# Side-chain changes in a minibinder against a Lachnospiraceae excisionase-family protein

The surface covered by the binder runs from the target's strands to an adjoining loop, exposing leucine, tyrosine and cysteine side chains within a rim of charged residues. The target is a DNA binding domain-containing protein of the excisionase family from Lachnospiraceae, and its partner is a helical minibinder of 74 residues. None of these binders has been made or assayed, so all structures and outcomes are computed.

Target sequence: MNNESYERKPRMEKEVPIWEKYLLTIEEAALYTNVGQNRLAAMLRKPSCSFVLYCGRKKLVKRKELEKYLDENIELD

Starting binder: MEEVLESLTDEQLRELAAAYEAFIDALEKGASTETDQKLKNTVRSKMRKYGISDDADSIQYVAFYLKELGILPS

The predicted pose of the binder on its target:
Amino acid sequence: MNNESYERKPRMEKEVPIWEKYLLTIEEAALYTNVGQNRLAAMLRKPSCSFVLYCGRKKLVKRKELEKYLDENIELD
Amino acid sequence: MEEVLESLTDEQLRELAAAYEAFIDALEKGASTETDQKLKNTVRSKMRKYGISDDADSIQYVAFYLKELGILPS
Repeated sequence: MNNESYERKPRMEKEVPIWEKYLLTIEEAALYTNVGQNRLAAMLRKPSCSFVLYCGRKKLVKRKELEKYLDENIELD
Repeated sequence: MEEVLESLTDEQLRELAAAYEAFIDALEKGASTETDQKLKNTVRSKMRKYGISDDADSIQYVAFYLKELGILPS
């Protein structure tokens, strides 16, 4: 019996743009902000980090909270 | 994934959308990580209940789907 349909393969008709996402991978967050992946990973490991969210074993970045943090701590306008 | 989402009953879609609305509102307002985790878990539980993969990519896709339908606010 072939059960390929069970895997619920995501349709790639249109990818959600990074700036539309509420949650980013570390790789996406690095692209979005121009902060290096290793630096982001270190920030996420801090107990005080306000922009991490866990999904299973994955660490995700809350996009709006990361934006707020960076605006407040690195480049203010 | 569209096929599964299109097969939901109106009641199932309403329950999923309500969980998403709470979760997205919390993310937009910068609620606590504890609150965000709880609401994320509720969203994932509803996704699994309806046979939807609950990985990180799927969470984002469903949110986008609900926005395109006009169910979630933009």

Initially, binder helix 2 lays Phe23, Ile24 and Leu27 across target Tyr22, Leu23 and Leu53. Helix 3 follows the target strand from Leu53 to Cys55, while helix 4 covers target Val16, Glu20 to Leu23, and Leu60. Each mutant is built from and compared with the incumbent, the best design so far, and its changes are carried forward only where stated.

## 1. G30A/D36W

The G30A/D36W mutant is predicted to lose a great deal of affinity. In the incumbent, binder loop residue Gly30 grazes target Glu65, and Asp36 in helix 3 forms a salt bridge with target Lys62. The mutant cannot be placed reliably on the target. Replacing a charge partner with a bulky ring may be responsible, as may restricting a flexible loop, but the changes are not separated.

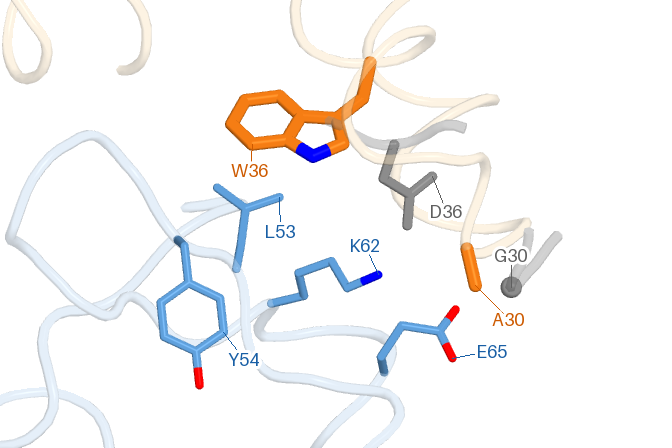
G30A/D36W near target Leu53, Tyr54, Lys62 and Glu65, with old side chains in gray, new ones in orange and target residues in blue. These views use one predicted model apiece and draw its polar contacts as dashes; the text counts only contacts that most of the models share.

## 2. K40L

Predicted binding after K40L is far better than that of the incumbent. Lys40, in binder helix 3, rests against target Leu53 and Cys55 and hydrogen-bonds to the backbone of target Tyr54. Leucine gives up that bond and sits against target Leu23 and Leu53, suggesting that this hydrophobic patch prefers a nonpolar partner to a partly buried charge. Binder Thr33 also gains a hydrogen bond to the target Ser50 backbone, and binder Asp36 meets target Leu53. K40L is carried forward.

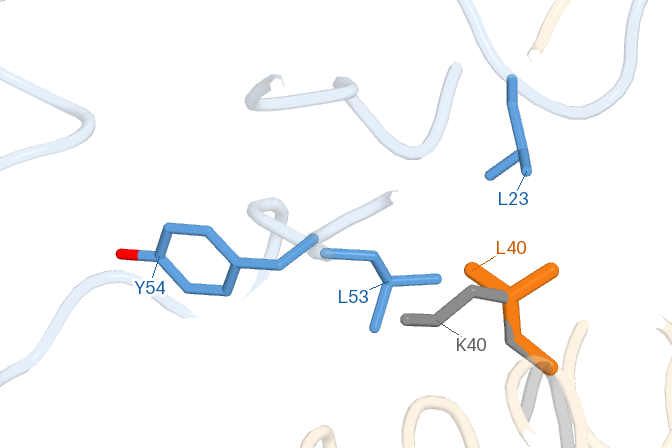
K40L beside target Leu23, Leu53 and Tyr54, with the old binder superimposed on the new pose.

## 3. I59V

Judged against the incumbent, I59V confers diminished binding in the model. Ile59, in binder helix 4, lightly touches target Leu23 and Cys55, whereas the shorter valine reaches only Cys55. Target Leu23 gains contact with binder Gln60 but loses binder Leu40, so the missing methyl group may loosen the hydrophobic cluster.

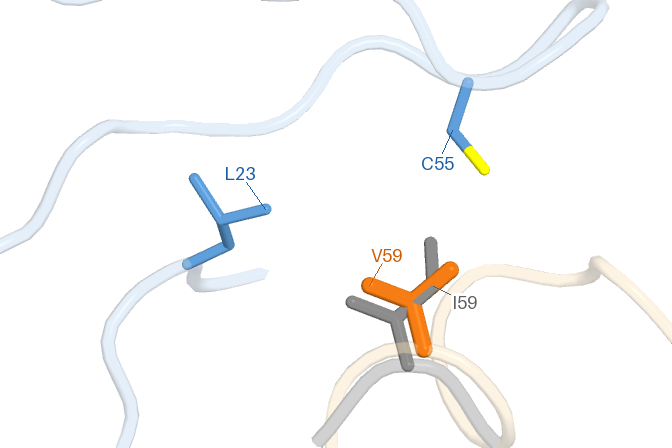
I59V beside target Leu23 and Cys55.

## 4. T33D

Introducing T33D brings a predicted decline in binding. This binder helix 3 position trades its hydrogen bond to the target Ser50 backbone for a salt bridge with target Lys62, and binder Leu40 parts from target Leu23. Aspartate cannot donate a hydrogen bond as threonine can, and the new charge pair apparently fails to compensate.

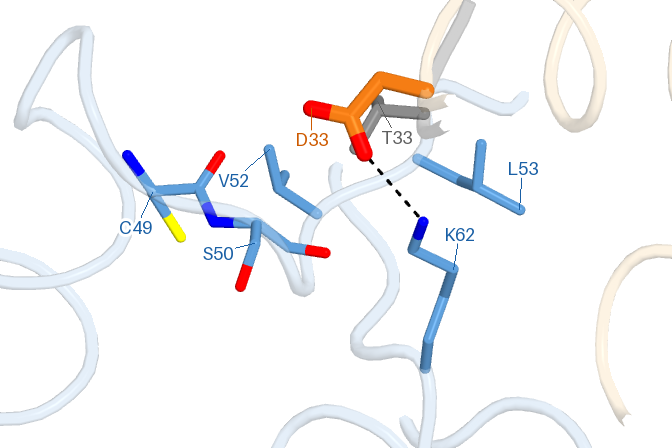
T33D among target Ser50, Val52, Leu53 and Lys62.

## 5. E6N

Applied to this binder, E6N is predicted to be neutral for binding. Glu6, in binder helix 1, lies against target Arg8 and Lys9, and asparagine retains only Lys9. The arginine contact thus seems to contribute little.

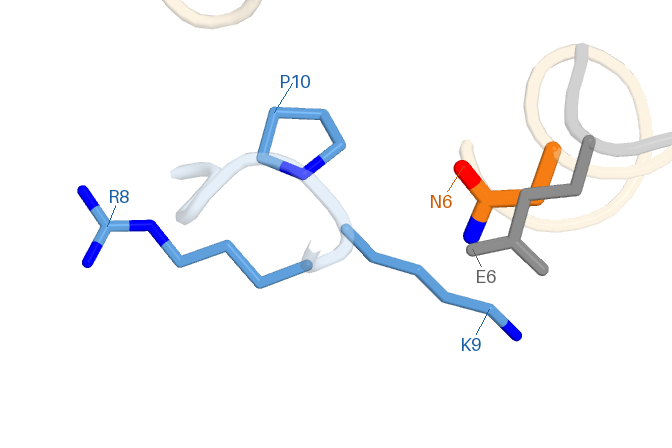
E6N near target Arg8, Lys9 and Pro10.

## 6. R44F/E68I

As a result of R44F/E68I, computed affinity decreases. In binder helix 3, Phe44 keeps arginine's contact with target Cys55 and adds target Leu60. In helix 4, Ile68 loses glutamate's contact with target Pro10. The pose shifts, and although target Tyr22 gains a hydrogen bond with binder Glu28, it loses its backbone bond to binder Gln60 and its packing with binder Ala63. This rearrangement may outweigh the added packing, though neither change can be blamed alone.

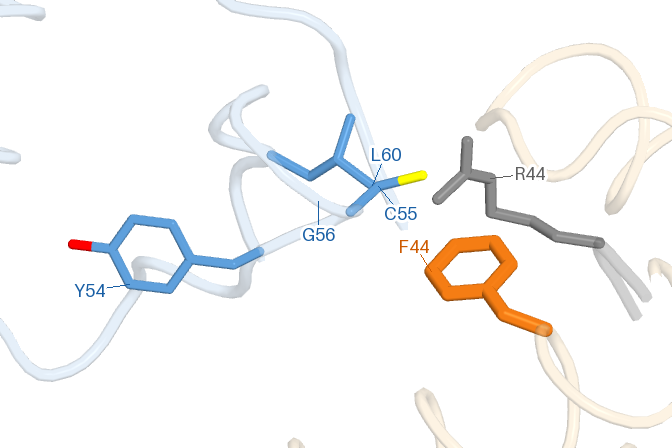
R44F near target Tyr54, Cys55, Gly56 and Leu60.

## 7. I24N

The I24N mutant is expected to lose affinity. Either side chain at this binder helix 2 position meets target Tyr22, but a polar amide is probably a poorer partner for the ring than a branched hydrocarbon. Despite some new contacts, binder Gln60 and Ala63 lose their respective bond and packing with that tyrosine, and binder Leu40 leaves target Leu23.

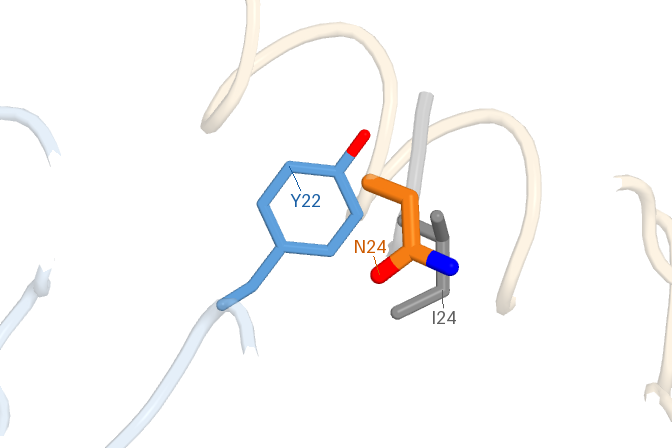
I24N against target Tyr22.

## 8. Q60I

Modelled binding after Q60I is worse than that of the incumbent. Gln60, in binder helix 4, contacts target Lys21 and hydrogen-bonds to the target Tyr22 backbone. Isoleucine packs more widely, against target Lys21, Leu23, Leu24 and Leu60, but cannot make that bond, and the bond from binder Thr33 to target Ser50 also disappears. Satisfying the target backbone seems to matter more here than added nonpolar contact.

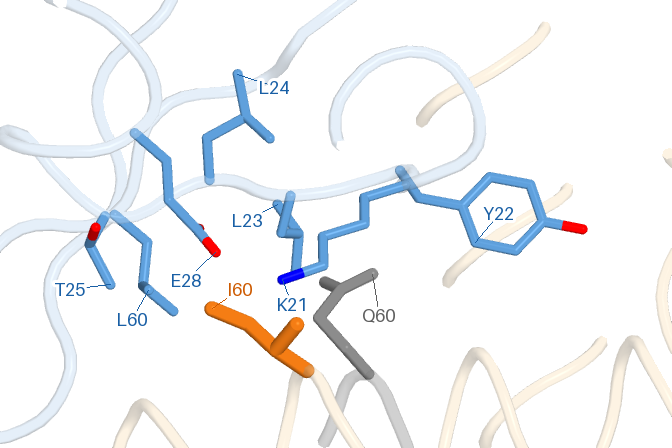
Q60I among target Lys21, Tyr22, Leu23, Leu24 and Leu60.

## 9. Q60D/F64Y

Relative to the incumbent, Q60D/F64Y confers improved predicted binding. Both changes lie in binder helix 4. Asp60 preserves glutamine's contacts, packs against target Tyr22 and adds a hydrogen bond to the target Leu23 backbone, plausibly because a carboxylate suits consecutive backbone NH groups. Position 64 keeps target Val16 but exchanges target Glu20 and Tyr22 for Met12. Nearby, binder Lys67 now packs against and hydrogen-bonds to target Tyr22, and binder Ile59 settles against target Leu23. The credit cannot be divided, and both changes join K40L in the incumbent.

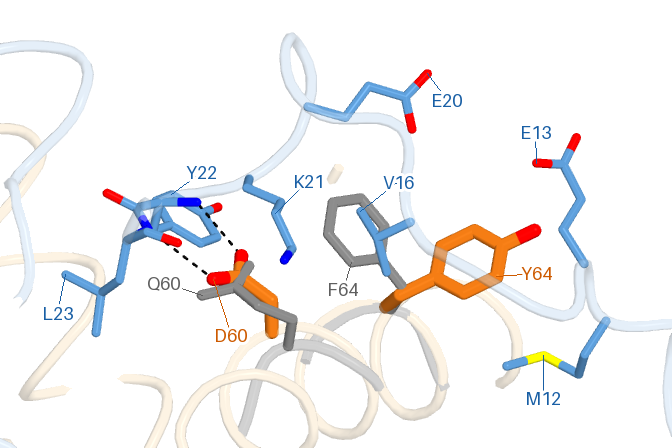
Q60D/F64Y beside target Met12, Val16, Glu20, Lys21, Tyr22 and Leu23.

## 10. E2R/D55Y

Introducing E2R/D55Y produces no real shift in computed binding. Binder position 2, in helix 1, has no lasting target contact with either charge, and loop position 55 only brushes target Cys55 before and after. Binder Asp57 loses both a salt bridge with target Lys21 and an unfavorable approach to target Glu28, effects that may cancel.

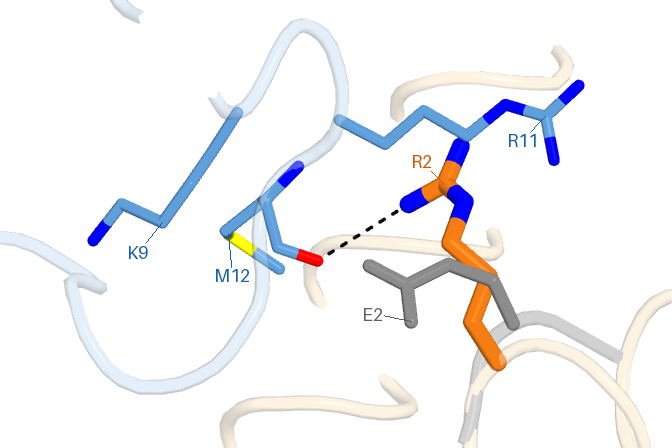
E2R with target Lys9, Arg11 and Met12.

## 11. E2Q

In this binder, E2Q is predicted to be neutral. Glu2 in binder helix 1 makes no persistent contact, and glutamine merely skims target Pro10, consistent with a position outside the main interface.

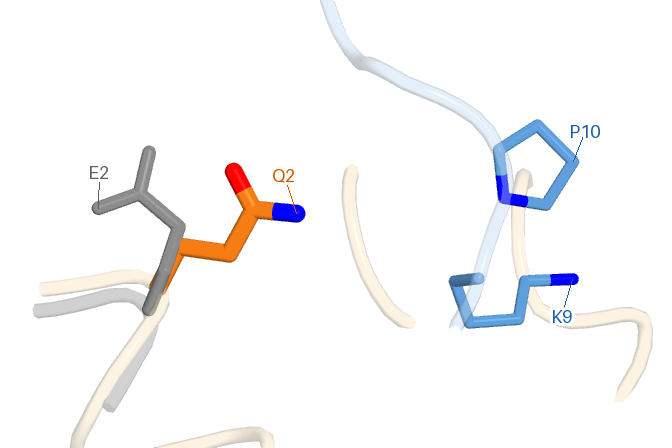
E2Q near target Lys9 and Pro10.

## 12. T9S

Following T9S, predicted affinity holds. Neither threonine nor serine at this binder loop position engages the target, so the lost methyl group has no evident role in binding.

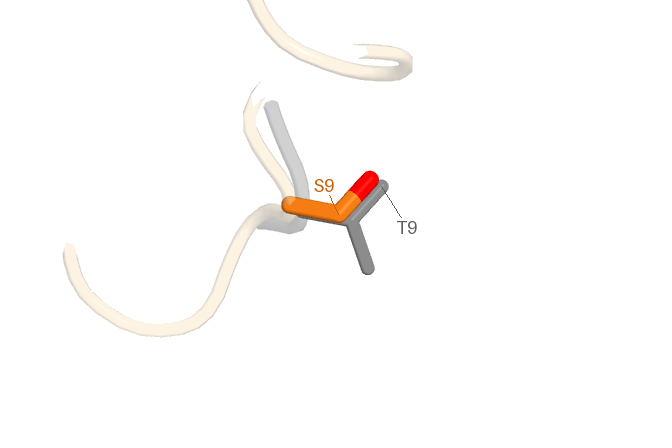
T9S, with no target residue near enough to be drawn.

## 13. E6Y

The E6Y mutant keeps its affinity in the model. The contact made by this binder helix 1 position moves from target Lys9 to Pro10. Aromatic rings often pair well with proline, but at this edge the exchange brings no evident advantage.

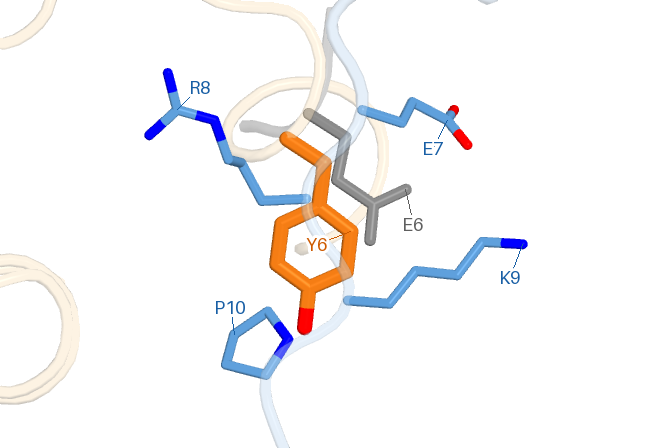
E6Y near target Glu7, Arg8, Lys9 and Pro10.

## 14. Q37V/Y65G

Binding after Q37V/Y65G is expected to be worse than that of the incumbent. Gln37, in binder helix 3, lies along target Leu53 and Tyr54 and hydrogen-bonds to the latter's backbone, while valine keeps only Leu53. Binder position 65 has no stable target contact in either form, although glycine could destabilize helix 4. The pose moves, and binder Leu40 separates from target Leu23. Either the lost bond or a weakened helix could be the cause.

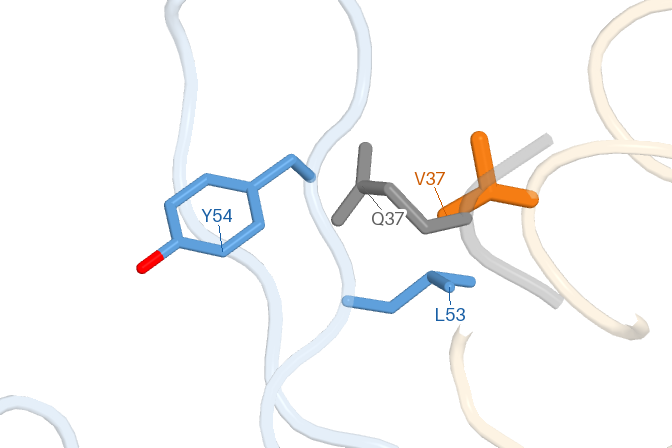
Q37V beside target Leu53 and Tyr54.

## 15. E6N

Judged against an incumbent that now carries Q60D/F64Y, E6N confers no appreciable change in predicted binding. Packing between binder Glu6 and target Lys9 gives way to glancing contact with target Lys9 and Pro10, while binder Glu2 reaches target Met12. These helix 1 contacts appear readily exchanged.

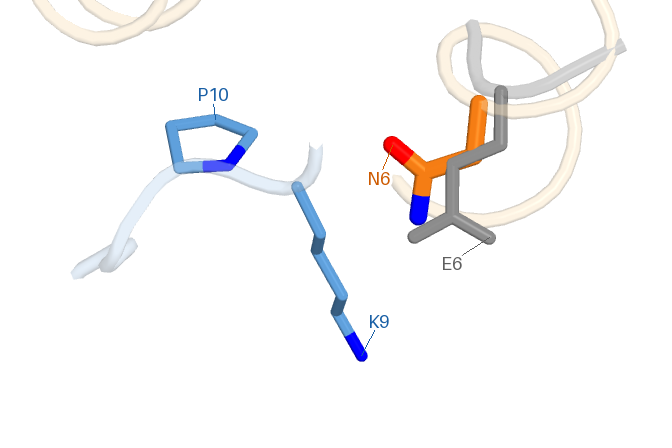
E6N beside target Lys9 and Pro10.

## 16. E28Q

Introducing E28Q leaves modelled binding about where it is. Glu28, in binder helix 2, forms a salt bridge with target Lys64 in the starting design, but only grazes that lysine and target Tyr22 in the incumbent. Glutamine retains the light tyrosine contact, and the charge seems dispensable in this pose.

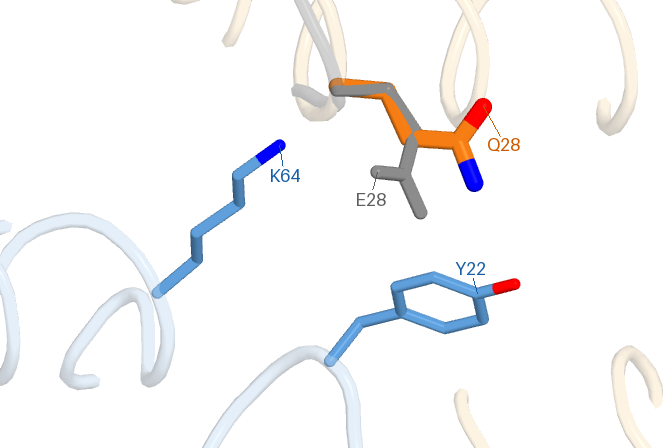
E28Q near target Tyr22 and Lys64.

## 17. E6D/Y61V

Applied together, the changes E6D/Y61V are predicted to be neutral. Binder Asp6 no longer reaches target Lys9, and position 61 in helix 4 switches from target Met12 to Lys14. Binder Tyr65 also gains target Lys14 as binder Tyr64 loses target Val16, so gains and losses along this target loop may balance.

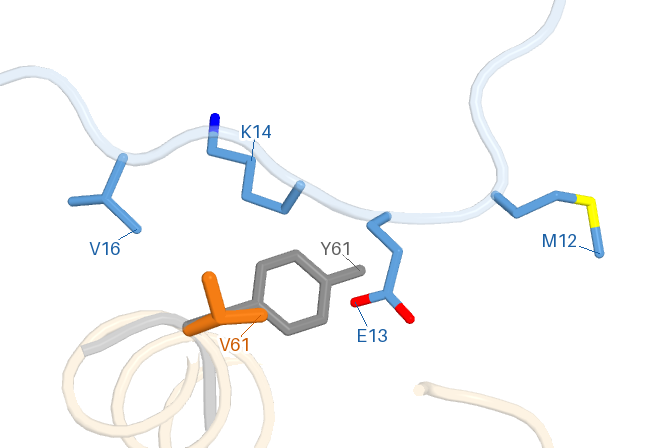
Y61V near target Met12, Glu13, Lys14 and Val16.

## 18. R44Q/E68I

As a result of R44Q/E68I, expected affinity falls. Binder Gln44 makes only slight contact with target Cys55, where arginine packs, while binder Ile68 sits more closely against target Pro10 and Met12 than glutamate does. Binder Leu40 and Ile59 both lose their packing with target Leu23, suggesting that contact at the edge comes at the expense of the center. Neither change is isolated.

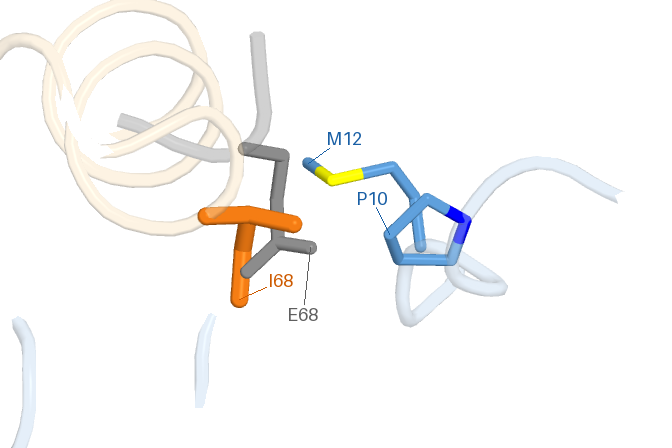
E68I beside target Pro10 and Met12.

## 19. E2D/R44F

The E2D/R44F mutant loses predicted affinity. Binder position 2 remains without a stable contact, and Phe44 meets target Cys55 as arginine does. Binder Ala56, Tyr64 and Lys67 lose packing with target Leu60, Val16 and Tyr22, respectively. Because position 2 tolerates other changes, R44F is the likelier cause, although its own contacts do not explain the loss.

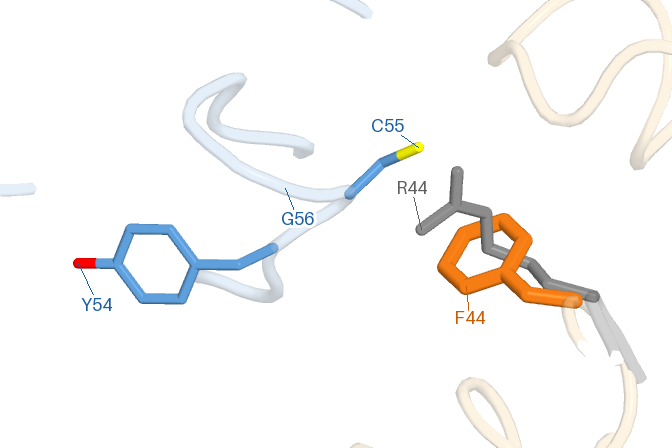
R44F near target Tyr54, Cys55 and Gly56.

## The resulting design and the target's preferences

The best design overall is K40L/Q60D/F64Y, which has a confidently modelled interface and is predicted to bind far better than the starting binder.

Final binder: MEEVLESLTDEQLRELAAAYEAFIDALEKGASTETDQKLLNTVRSKMRKYGISDDADSIDYVAYYLKELGILPS

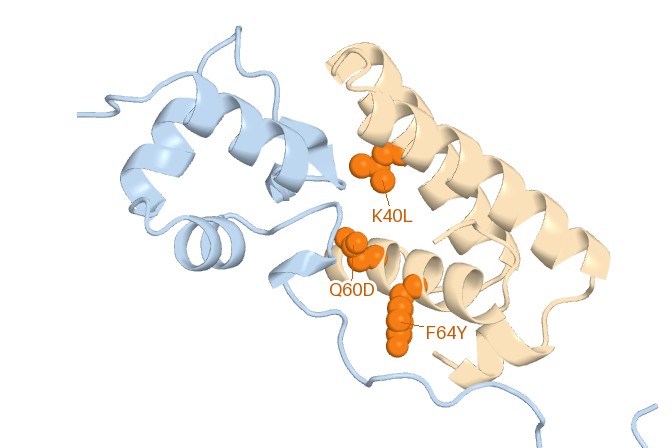
The whole final complex, with the target in pale blue, the binder in pale orange and the K40L/Q60D/F64Y side chains as orange spheres.

The predictions favor nonpolar cover over target Tyr22, Leu23 and Leu53. The clearest preference is for leucine over lysine at binder position 40, supported by isoleucine at 24 and 59. Many of the mutants predicted to bind more weakly lose the contact between binder Leu40 and target Leu23. Binder Phe23, Leu27 and Ala63 also cover this patch, but are never varied.

Around that center, the predictions favor polar side chains that hydrogen-bond to the target backbone: binder Thr33 with target Ser50, and binder Asp60, introduced together with Tyr64, with target Tyr22 and Leu23. They also support keeping binder Asp36, Gln37 and Arg44, although that evidence comes only from paired changes. Binder positions 2, 6, 9, 28, 55 and 61 tolerate the changes tried without predicted benefit. What the models disfavor is shrinking the central hydrophobic side chains or making them polar, and trading the surrounding backbone hydrogen bonds for extra packing or a new salt bridge.